# A nanobody on the helical face of Csm2

The binder covers a mostly helical surface of Csm2, a CRISPR system Cms protein from Alicyclobacillaceae, where aromatic and aliphatic side chains lie among several arginines. It is a nanobody of 119 residues, numbered sequentially along the chain, as is the target. All structures and changes in binding here are computed by a model, and none comes from an experiment.

Target sequence: MTQPPRQDKNGSSAGPNASRPQSRPAPTYNNGYSSAYLAKGYYTDDSKKQIRREIIVEDAERIAHALFSKKMTSTTLYRFFNILRVAYDQLQADKKRDFRAVVNKIDILEPEAKKAVQRDVAPHMFFNFIRDNVRLARQGEENLRAFLRHYQSVICYFPENKKN

Starting nanobody: QVQLVESGGGLVQPGGSLRLSCAASGSSFSFTNMGWYRQAPGEQRESVASMWLGRMIFYADSVKGRFTISRDNAKNTVALQMNSLKPEDTAVYYCHAEYLGVTEDLSYWGQGTQVTVSS

Co-folded model of the target and the binder:
């Protein structure tokens, strides 16, 4: 499974040492959610053996805290983890490992997240987070696994709130 | 070498109860998730109950309200209390555990324990 090319509108030059062209003011990544962290995919290289540390640690922590500051609840966060987990578990239980059979279960995360935003139980940032990760996760089982692990880290960094 | 050992299966009448236990040995780490799958003859293996990150609990719809998963993280064990058993619950029950780390992904299955609910 080949990684998708970088989809940054600026024609991302996040590769070797080439500086990003300054065709507009430098955006501030930390004012909210940005898909820039997914530009290189989840893995350190094409062998897809090791998930990038940033995905598990720095990006997950930043996303968790941003979601919390925008009033995301652990209840909603866990509900979407459950939807993702069902797709993952179906693949693990299937001796044929038919990824096409679980793609629809991955894809439903996006409209479900949009509904959650419309109902004011999730911030718009959460919809963007789900949409961007689903675009990767639907590509194959390695990316589905990586999204699951990324989401677990987001949950681990999400501040606990006894009152929700 | 990690080994998962199930116990507590057996023959029980409809409406009865059984408690399955799964102990992990040979592991120096806590699992990310532990749980139970089951497979009846001629059917696909299906998830029954699981616990993720030591606190998130999930059940198949067919067992909600009748089965309860619990854990002892200090001993890397997980138990499944099965109440109000039905003939449809007859299956081999497998313990499953995963360690989902930053750089490694390890998945383990027990050999299974038979649960038979005879009418």
């Amino acid at each position: 499974m080949t990684q998708p090319p970088r989809q940054d509108k600026n024609g991302s030059s996040a590769g070797p040492n080439a500086s990003r062209p300054q065709s507009r003011p430098a955006p501030t990544y930390n004012n909210g959610y940005s898909s820039a962290y997914l530009a290189k995919g989840y893995y350190t290289d094409d062998s897809k053996k090791q998930i990038r540390r940033e995905i598990i640690v720095e990006d997950a922590e930043r996303i968790a805290h941003a979601l919390f500051s925008k009033k995301m609840t652990s209840t909603t966060l866990y509900r979407f983890f459950n939807i993702l987990r069902v797709a993952y578990d179906q693949l693990q239980a299937d001796k044929k490992r038919d990824f096409r059979a679980v793609v629809n279960k991955i894809d439903i995360l996006e409209p479900e997240a949009k509904k959650a935003v419309q109902r004011d139980v999730a911030p718009h940032m959460f919809f963007n987070f789900i949409r961007d990760n689903v675009r990767l996760a639907r590509q194959g089982e390695e990316n589905l696994r990586a999204f699951l692990r990324h989401y677990q880290s987001v949950i681990c960094y999400f501040p606990e709130n006894k009152k929700n | 070498q990690v080994q998962l050992v199930e116990s507590g299966g057996g023959l029980v009448q409809p409406g009865g109860s059984l408690r399955l236990s799964c102990a992990a040995s040979g592991s120096s780490f806590s699992f990310t998730n532990m749980g139970w799958y089951r497979q009846a003859p001629g059917e696909q293996r299906e998830s029954v109950a699981s616990m993720w990150l030591g606190r998130m609990i999930f059940y198949a719809d067919s067992v909600k309200g009748r089965f309860t998963i619990s854990r002892d993280n200090a001993k890397n064990t997980v138990a499944l209390q099965m109440n109000s058993l039905k003939p449809e619950d007859t299956a081999v029950y497998y313990c499953h555990a995963e360690y989902l780390g930053v750089t490694e992904d390890l998945s383990y299955w027990g050999q299974g324990t038979q649960v038979t609910v005879s009418s």

At the start, the binder's CDR2 loop lies across target Y78, F81, R85, Y88, Q152 and I155, while CDR3 reaches target R145 and R149. Each design is compared with the parent sequence, the best one so far, and every swap is in the binder.

## CDR2 and the helical face

W52F+T103G leaves predicted binding about the same. In CDR2, W52 spans target F81, R85, Y88, L148 and Q152, whereas the smaller phenylalanine reaches only F81 and R85. Glycine in CDR3 gives up the packing of T103 against target Q50. A new salt bridge from binder R55 to target E160 may offset these losses, but the swaps are not kept.

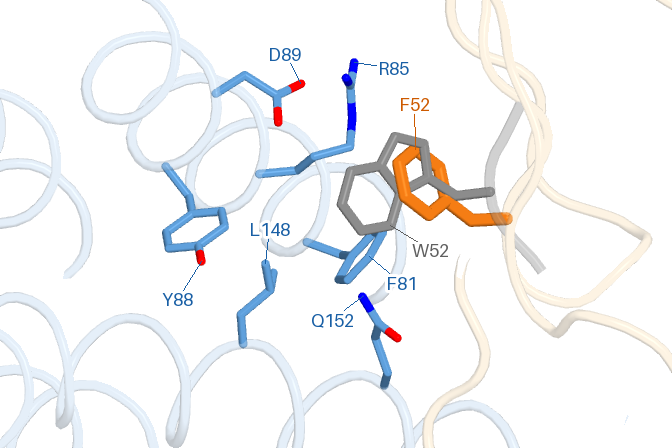
W52F beside target F81, R85, Y88, L148 and Q152, with the old side chain gray, the new one orange and the target blue. The close-ups each come from a single predicted structure, whose polar contacts are dashed; the text goes by what most predictions agree on, which may be fewer bonds.

T32N+L53Y is predicted to bind worse. Position 32 in CDR1 only grazes target Q152 either way. Binder L53 rests on target Q152, I155 and C156; tyrosine hydrogen-bonds to Q152 and keeps C156 but leaves I155. Neighboring binder W52 also loses target L148, so the ring may fit this patch less well.

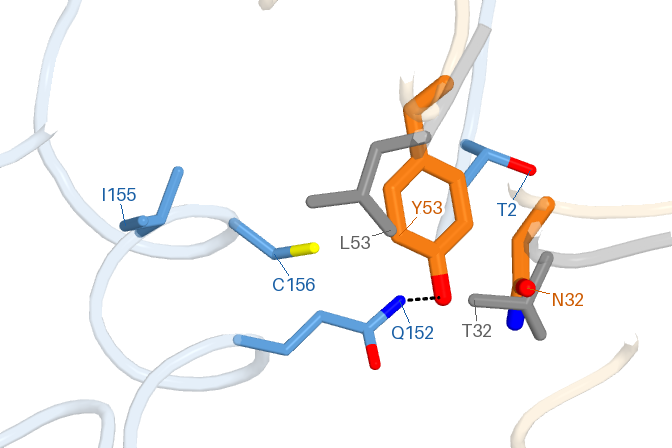
L53Y and T32N with target Q152, I155 and C156.

For S50H+D105K, the predicted effect is negative, and the model cannot place the binder reliably. S50 in CDR2 only brushes target R85, but D105 in CDR3 forms salt bridges with target R145 and R149. Lysine would bring a positive charge to those arginines, a plausible cause, although the larger histidine may contribute.

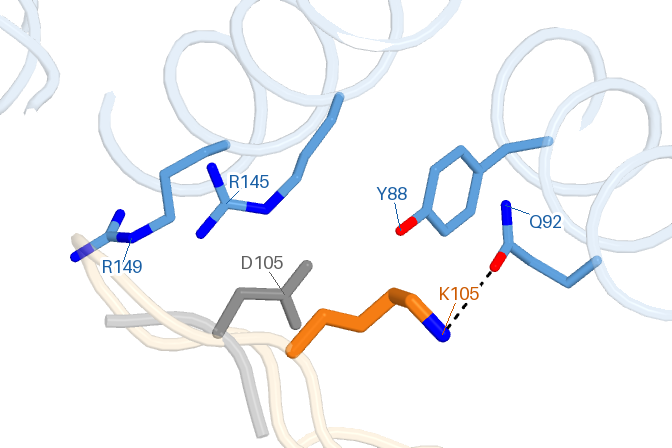
D105K near target R145 and R149.

F58G+E104Q makes little difference to the prediction and is set aside. Glycine removes a CDR2 ring that lies against target F81, N82 and R85, while position 104 in CDR3 has little contact to lose. New hydrogen bonds, from binder S50 to target R85 and from the binder's L100 backbone to target R149, may compensate.

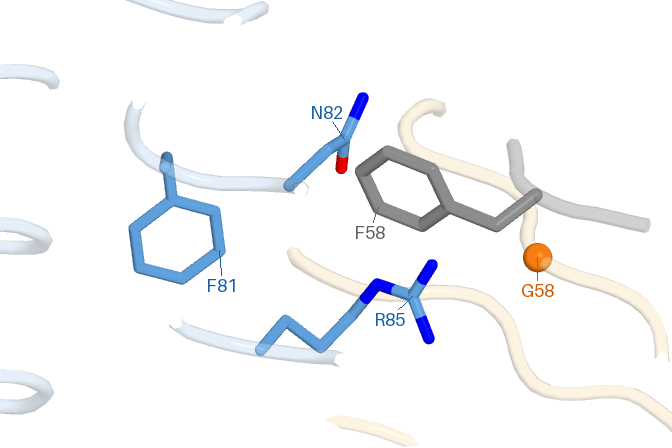
F58G beside target F81, N82 and R85.

By the model, W52N+L100A is far less likely to bind. No dependable pose emerges. Asparagine cannot offer the broad, flat surface of W52, and alanine shortens a CDR3 side chain that leans on target R149. Lost packing is a likely explanation, with each swap's share unknown.

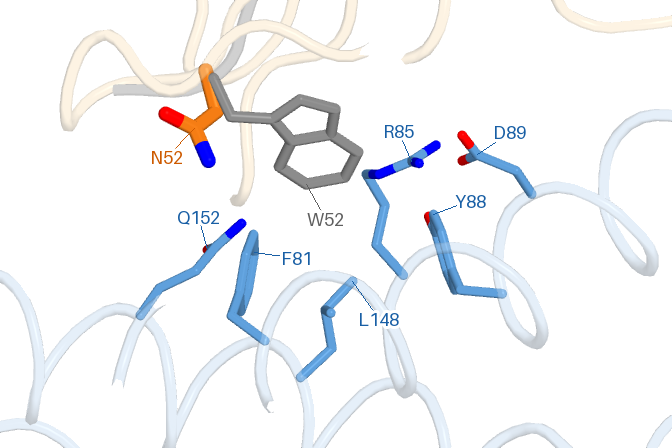
W52N laid onto the earlier design's pose, among target F81, R85, Y88, L148 and Q152.

L53M+F58W has a negative predicted effect. Methionine keeps target Q152 and I155 but loses C156. Tryptophan retains target R85 and trades F81 and N82 for V86, suggesting that the larger ring sits differently along the helix.

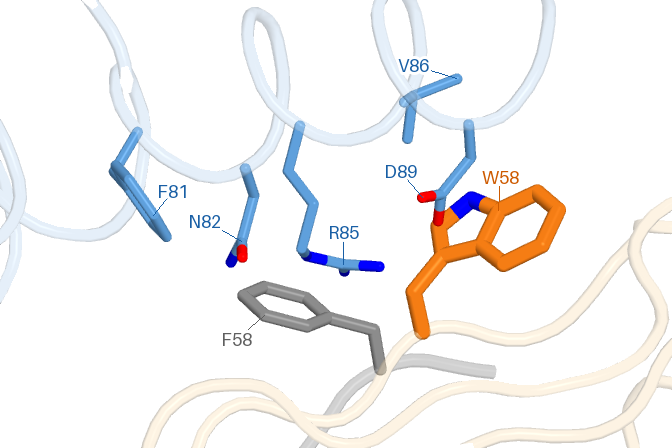
F58W with target F81, N82, R85 and V86.

## CDR3 and the flanks of CDR2

Y99F+T103D is predicted to bind better and becomes the parent sequence. Y99 in CDR3 has no stable contact, whereas F99 hydrogen-bonds to target R149 through its backbone, which may reflect a change in how the loop sits. D103 leaves target Q50 and just skims K49 and R145, where a negative charge could be welcome. Binder R55 also gains a salt bridge to target E160.

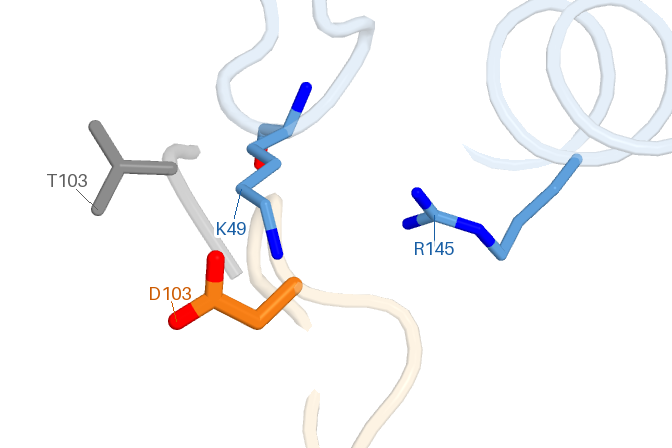
T103D near target K49 and R145, with the old binder laid onto the new pose.

With L53F+F58Y, the model expects much worse binding and finds no convincing pose. The leucine's contacts with target I155 and C156 are at stake, as are those of F58 with target F81, N82 and R85. A rigid ring at 53 may fit poorly, echoing the earlier tyrosine there, but the two swaps are not separated.

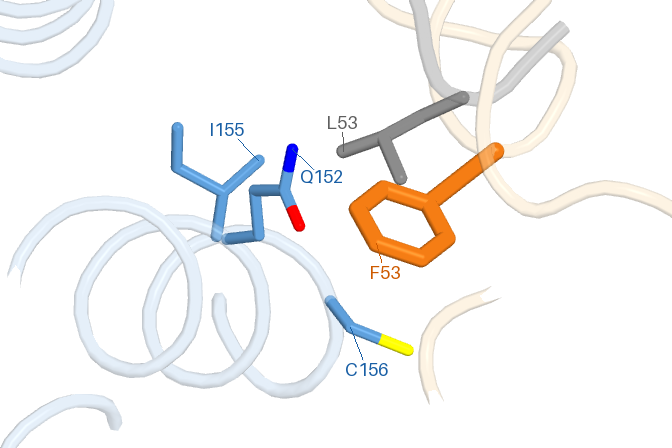
L53F beside target Q152, I155 and C156.

F58G+E98I is less likely to bind, according to the model. Glycine again vacates the surface around target F81. In CDR3, isoleucine still touches target Y88 but cannot make the hydrogen bond that E98 does. Binder W52 also loses target L148, and binder L53 loses target I155. New hydrogen bonds to target R85 apparently fail to cover the combined losses.

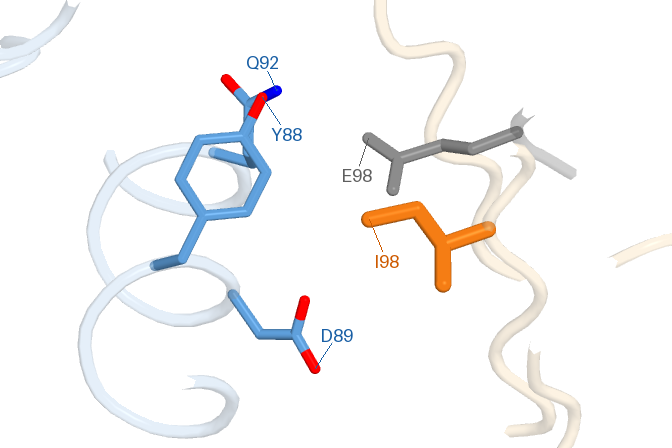
E98I near target Y88, D89 and Q92.

The predicted effect of R55L+E98M is neutral, so the parent sequence stands. Leucine in CDR2 replaces a hydrogen bond to target Y78 and the salt bridge to target E160 with packing on Y78. Methionine stays against target Y88, whose hydrogen bond passes to binder D105. Neither original polar side chain seems indispensable in this setting.

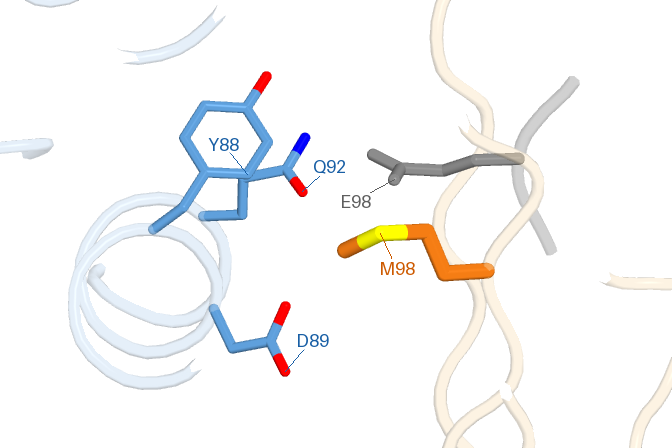
E98M near target Y88, D89 and Q92.

W52T+L100H is predicted to bind far worse, with no trustworthy placement of the binder. Threonine is too short to cover the stretch from target F81 to Q152 as W52 does. Histidine replaces a leucine lying against target R149 and Q152. As with asparagine at 52, losing the aromatic surface is a reasonable suspect, though position 100 changes both times.

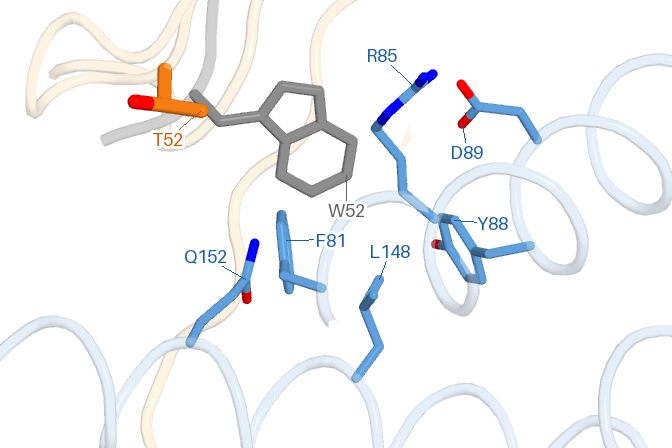
W52T laid onto the earlier design's pose, among target F81, R85, Y88, L148 and Q152.

For F58Q+D103L, the predicted effect is strongly negative, and the pose is unresolved. Glutamine puts a polar group where a ring meets target F81, and leucine removes a charge near target K49 and R145. Yet glycine at 58 was once tolerated and D103 hardly touches the target, so the contacts do not explain the size of the drop.

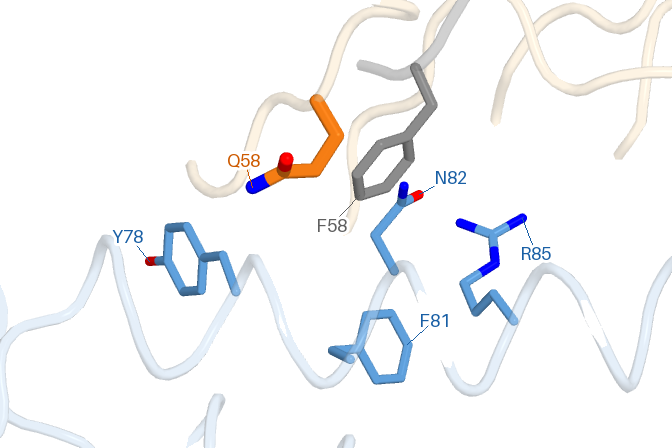
F58Q with target Y78, F81, N82 and R85.

## Around target R149 and Y78

L100N+G101S is more likely to bind, by the model, and both CDR3 swaps carry forward. L100 lies against target R149 and Q152; asparagine keeps the R149 packing and adds a hydrogen bond to it. S101 makes no steady contact, where glycine only grazed R149. Binder E98 gains a salt bridge to the same arginine, so better polar pairing there may underlie the gain.

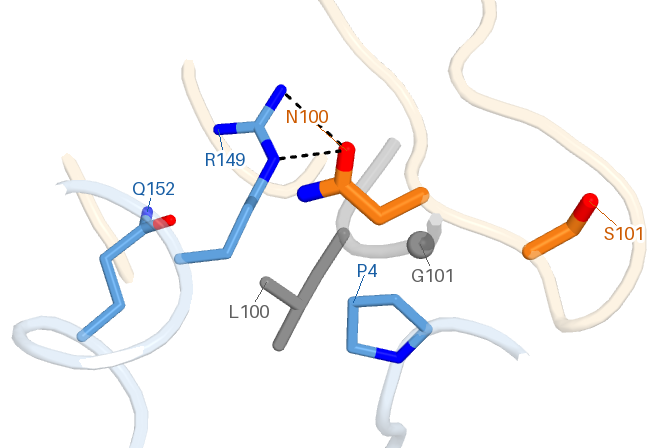
L100N and G101S near target R149 and Q152.

Predicted binding is much worse for M56Q+D105W. M56 in CDR2 covers target Y78, F81 and I155, while glutamine keeps only Y78. Tryptophan contacts target Y88, R145, L148 and R149 but gives up the aspartate's salt bridges. The binder shifts, and its framework R45 and S47 lose hydrogen bonds to target A93 and D89. The added bulk seems a poor exchange for charge pairing and hydrophobic fit.

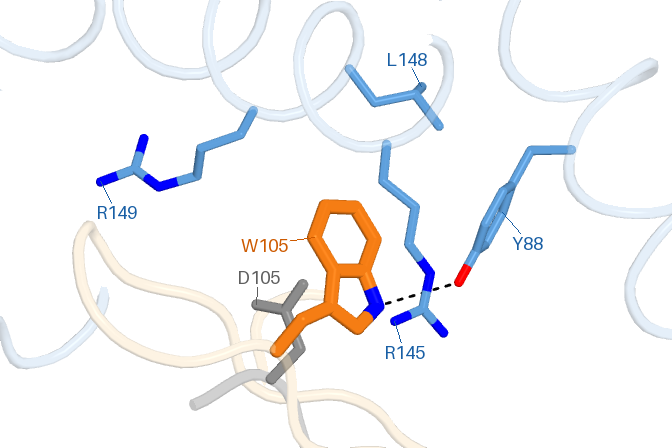
D105W among target Y88, R145, L148 and R149.

N100L+D103T leaves the prediction essentially unchanged and is not adopted. Leucine still rests on target R149 without the hydrogen bond, and threonine lightly touches target Q50 where aspartate had no steady partner. Binder E98 loses its salt bridge, while the binder's S101 backbone bonds to R149 and its N33 to target Q152. Asparagine at 100 therefore may not account for the earlier gain alone.

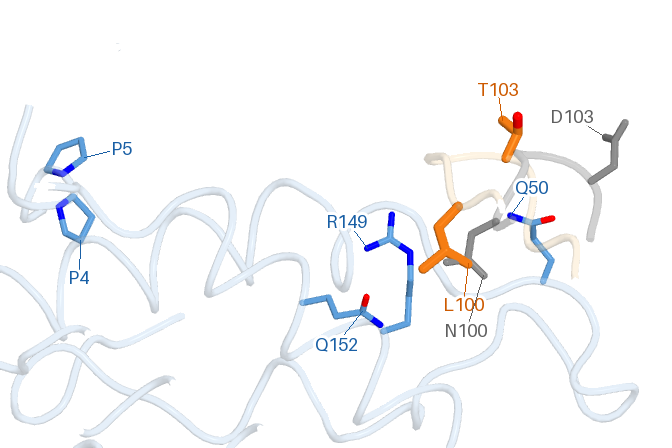
N100L and D103T with target Q50, R149 and Q152.

The predicted effect of F58Y+D103T is positive, making it the parent sequence. Tyrosine preserves the ring's packing on target F81, N82 and R85, and T103 adds a backbone hydrogen bond to target Q50. Binder N33 and N100 now bond to target Q152, and the binder's S101 backbone to target R149. Neither swap is isolated, but tolerance of Y58 here points toward L53F, or the combination, as the trouble when those two were paired.

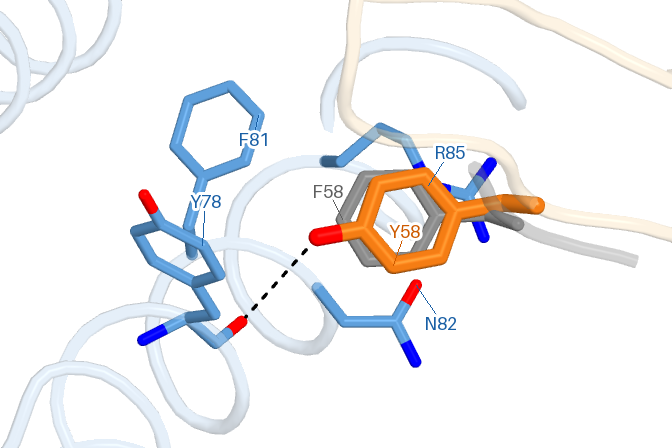
F58Y with target Y78, F81, N82 and R85.

N100W+V102T is predicted to bind far worse. Tryptophan spreads over target L148, R149 and Q152 but forfeits the asparagine's hydrogen bond to Q152. V102 in CDR3 rests on target R53 and V57, whereas threonine meets I56 and V57. The pose moves, and binder N33 and Q39 lose their hydrogen bonds, perhaps because the large ring displaces the loop.

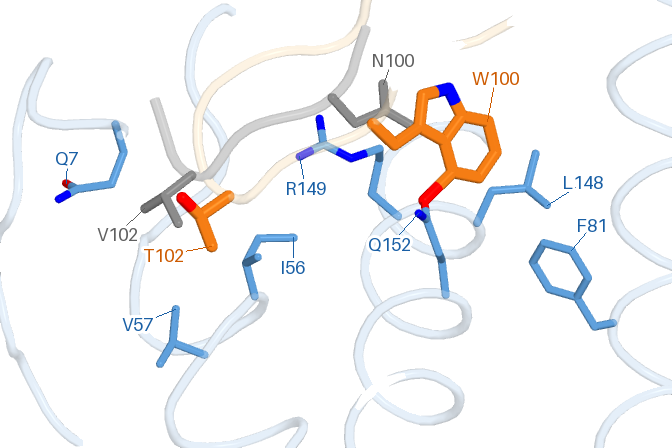
N100W and V102T with target I56, V57, L148, R149 and Q152.

R55Y+S107N is much less likely to bind, by the model. Tyrosine keeps the hydrogen bond to target Y78 and adds packing on Y78 and N161, while position 107 in CDR3 only brushes target Q92 either way. These local contacts do not explain the result, though framework hydrogen bonds from binder Q39 and R45 to target K95 and A93 disappear.

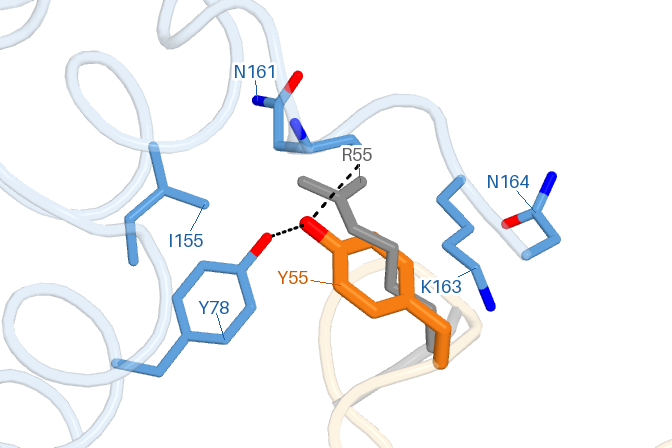
R55Y near target Y78, I155 and N161.

## What the Csm2 surface favors

The best design overall carries F58Y+Y99F+L100N+G101S, with position 103 back at its original threonine. It is predicted to bind far better than the start, and its modelled interface is confident.

Final nanobody: QVQLVESGGGLVQPGGSLRLSCAASGSSFSFTNMGWYRQAPGEQRESVASMWLGRMIYYADSVKGRFTISRDNAKNTVALQMNSLKPEDTAVYYCHAEFNSVTEDLSYWGQGTQVTVSS

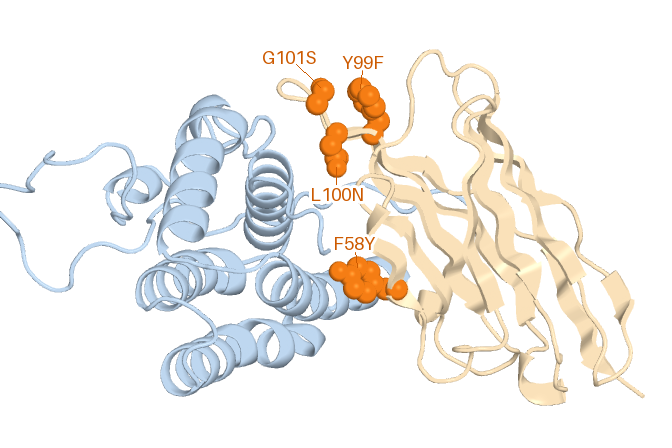
The whole final complex, with the target pale blue, the binder pale orange and side chains that differ from the start as orange spheres.

The predictions favor a hydrophobic CDR2 across the target's helices. Binder position 52 suits an aromatic residue, with tryptophan reaching from target F81 to Q152. Binder L53 and M56 cover the area around target I155, and tyrosine or phenylalanine at binder position 58 lies well against target F81 and R85, although that ring is not always required.

In CDR3, the predictions favor aspartate at 105 facing target R145 and R149, asparagine or leucine at 100, and backbone hydrogen bonds from S101 and T103 to target R149 and Q50. Binder E98 pairs with target Y88, and the framework adds polar contacts to target D89, A93 and K95.

Swaps to avoid, judging from predictions made on pairs, are small polar residues at binder position 52, rings or methionine at 53, glutamine at 56 or 58, tryptophan at 58 or 100, and lysine or tryptophan at 105. Extra local contacts do not ensure better predicted binding, especially when the framework loses its own.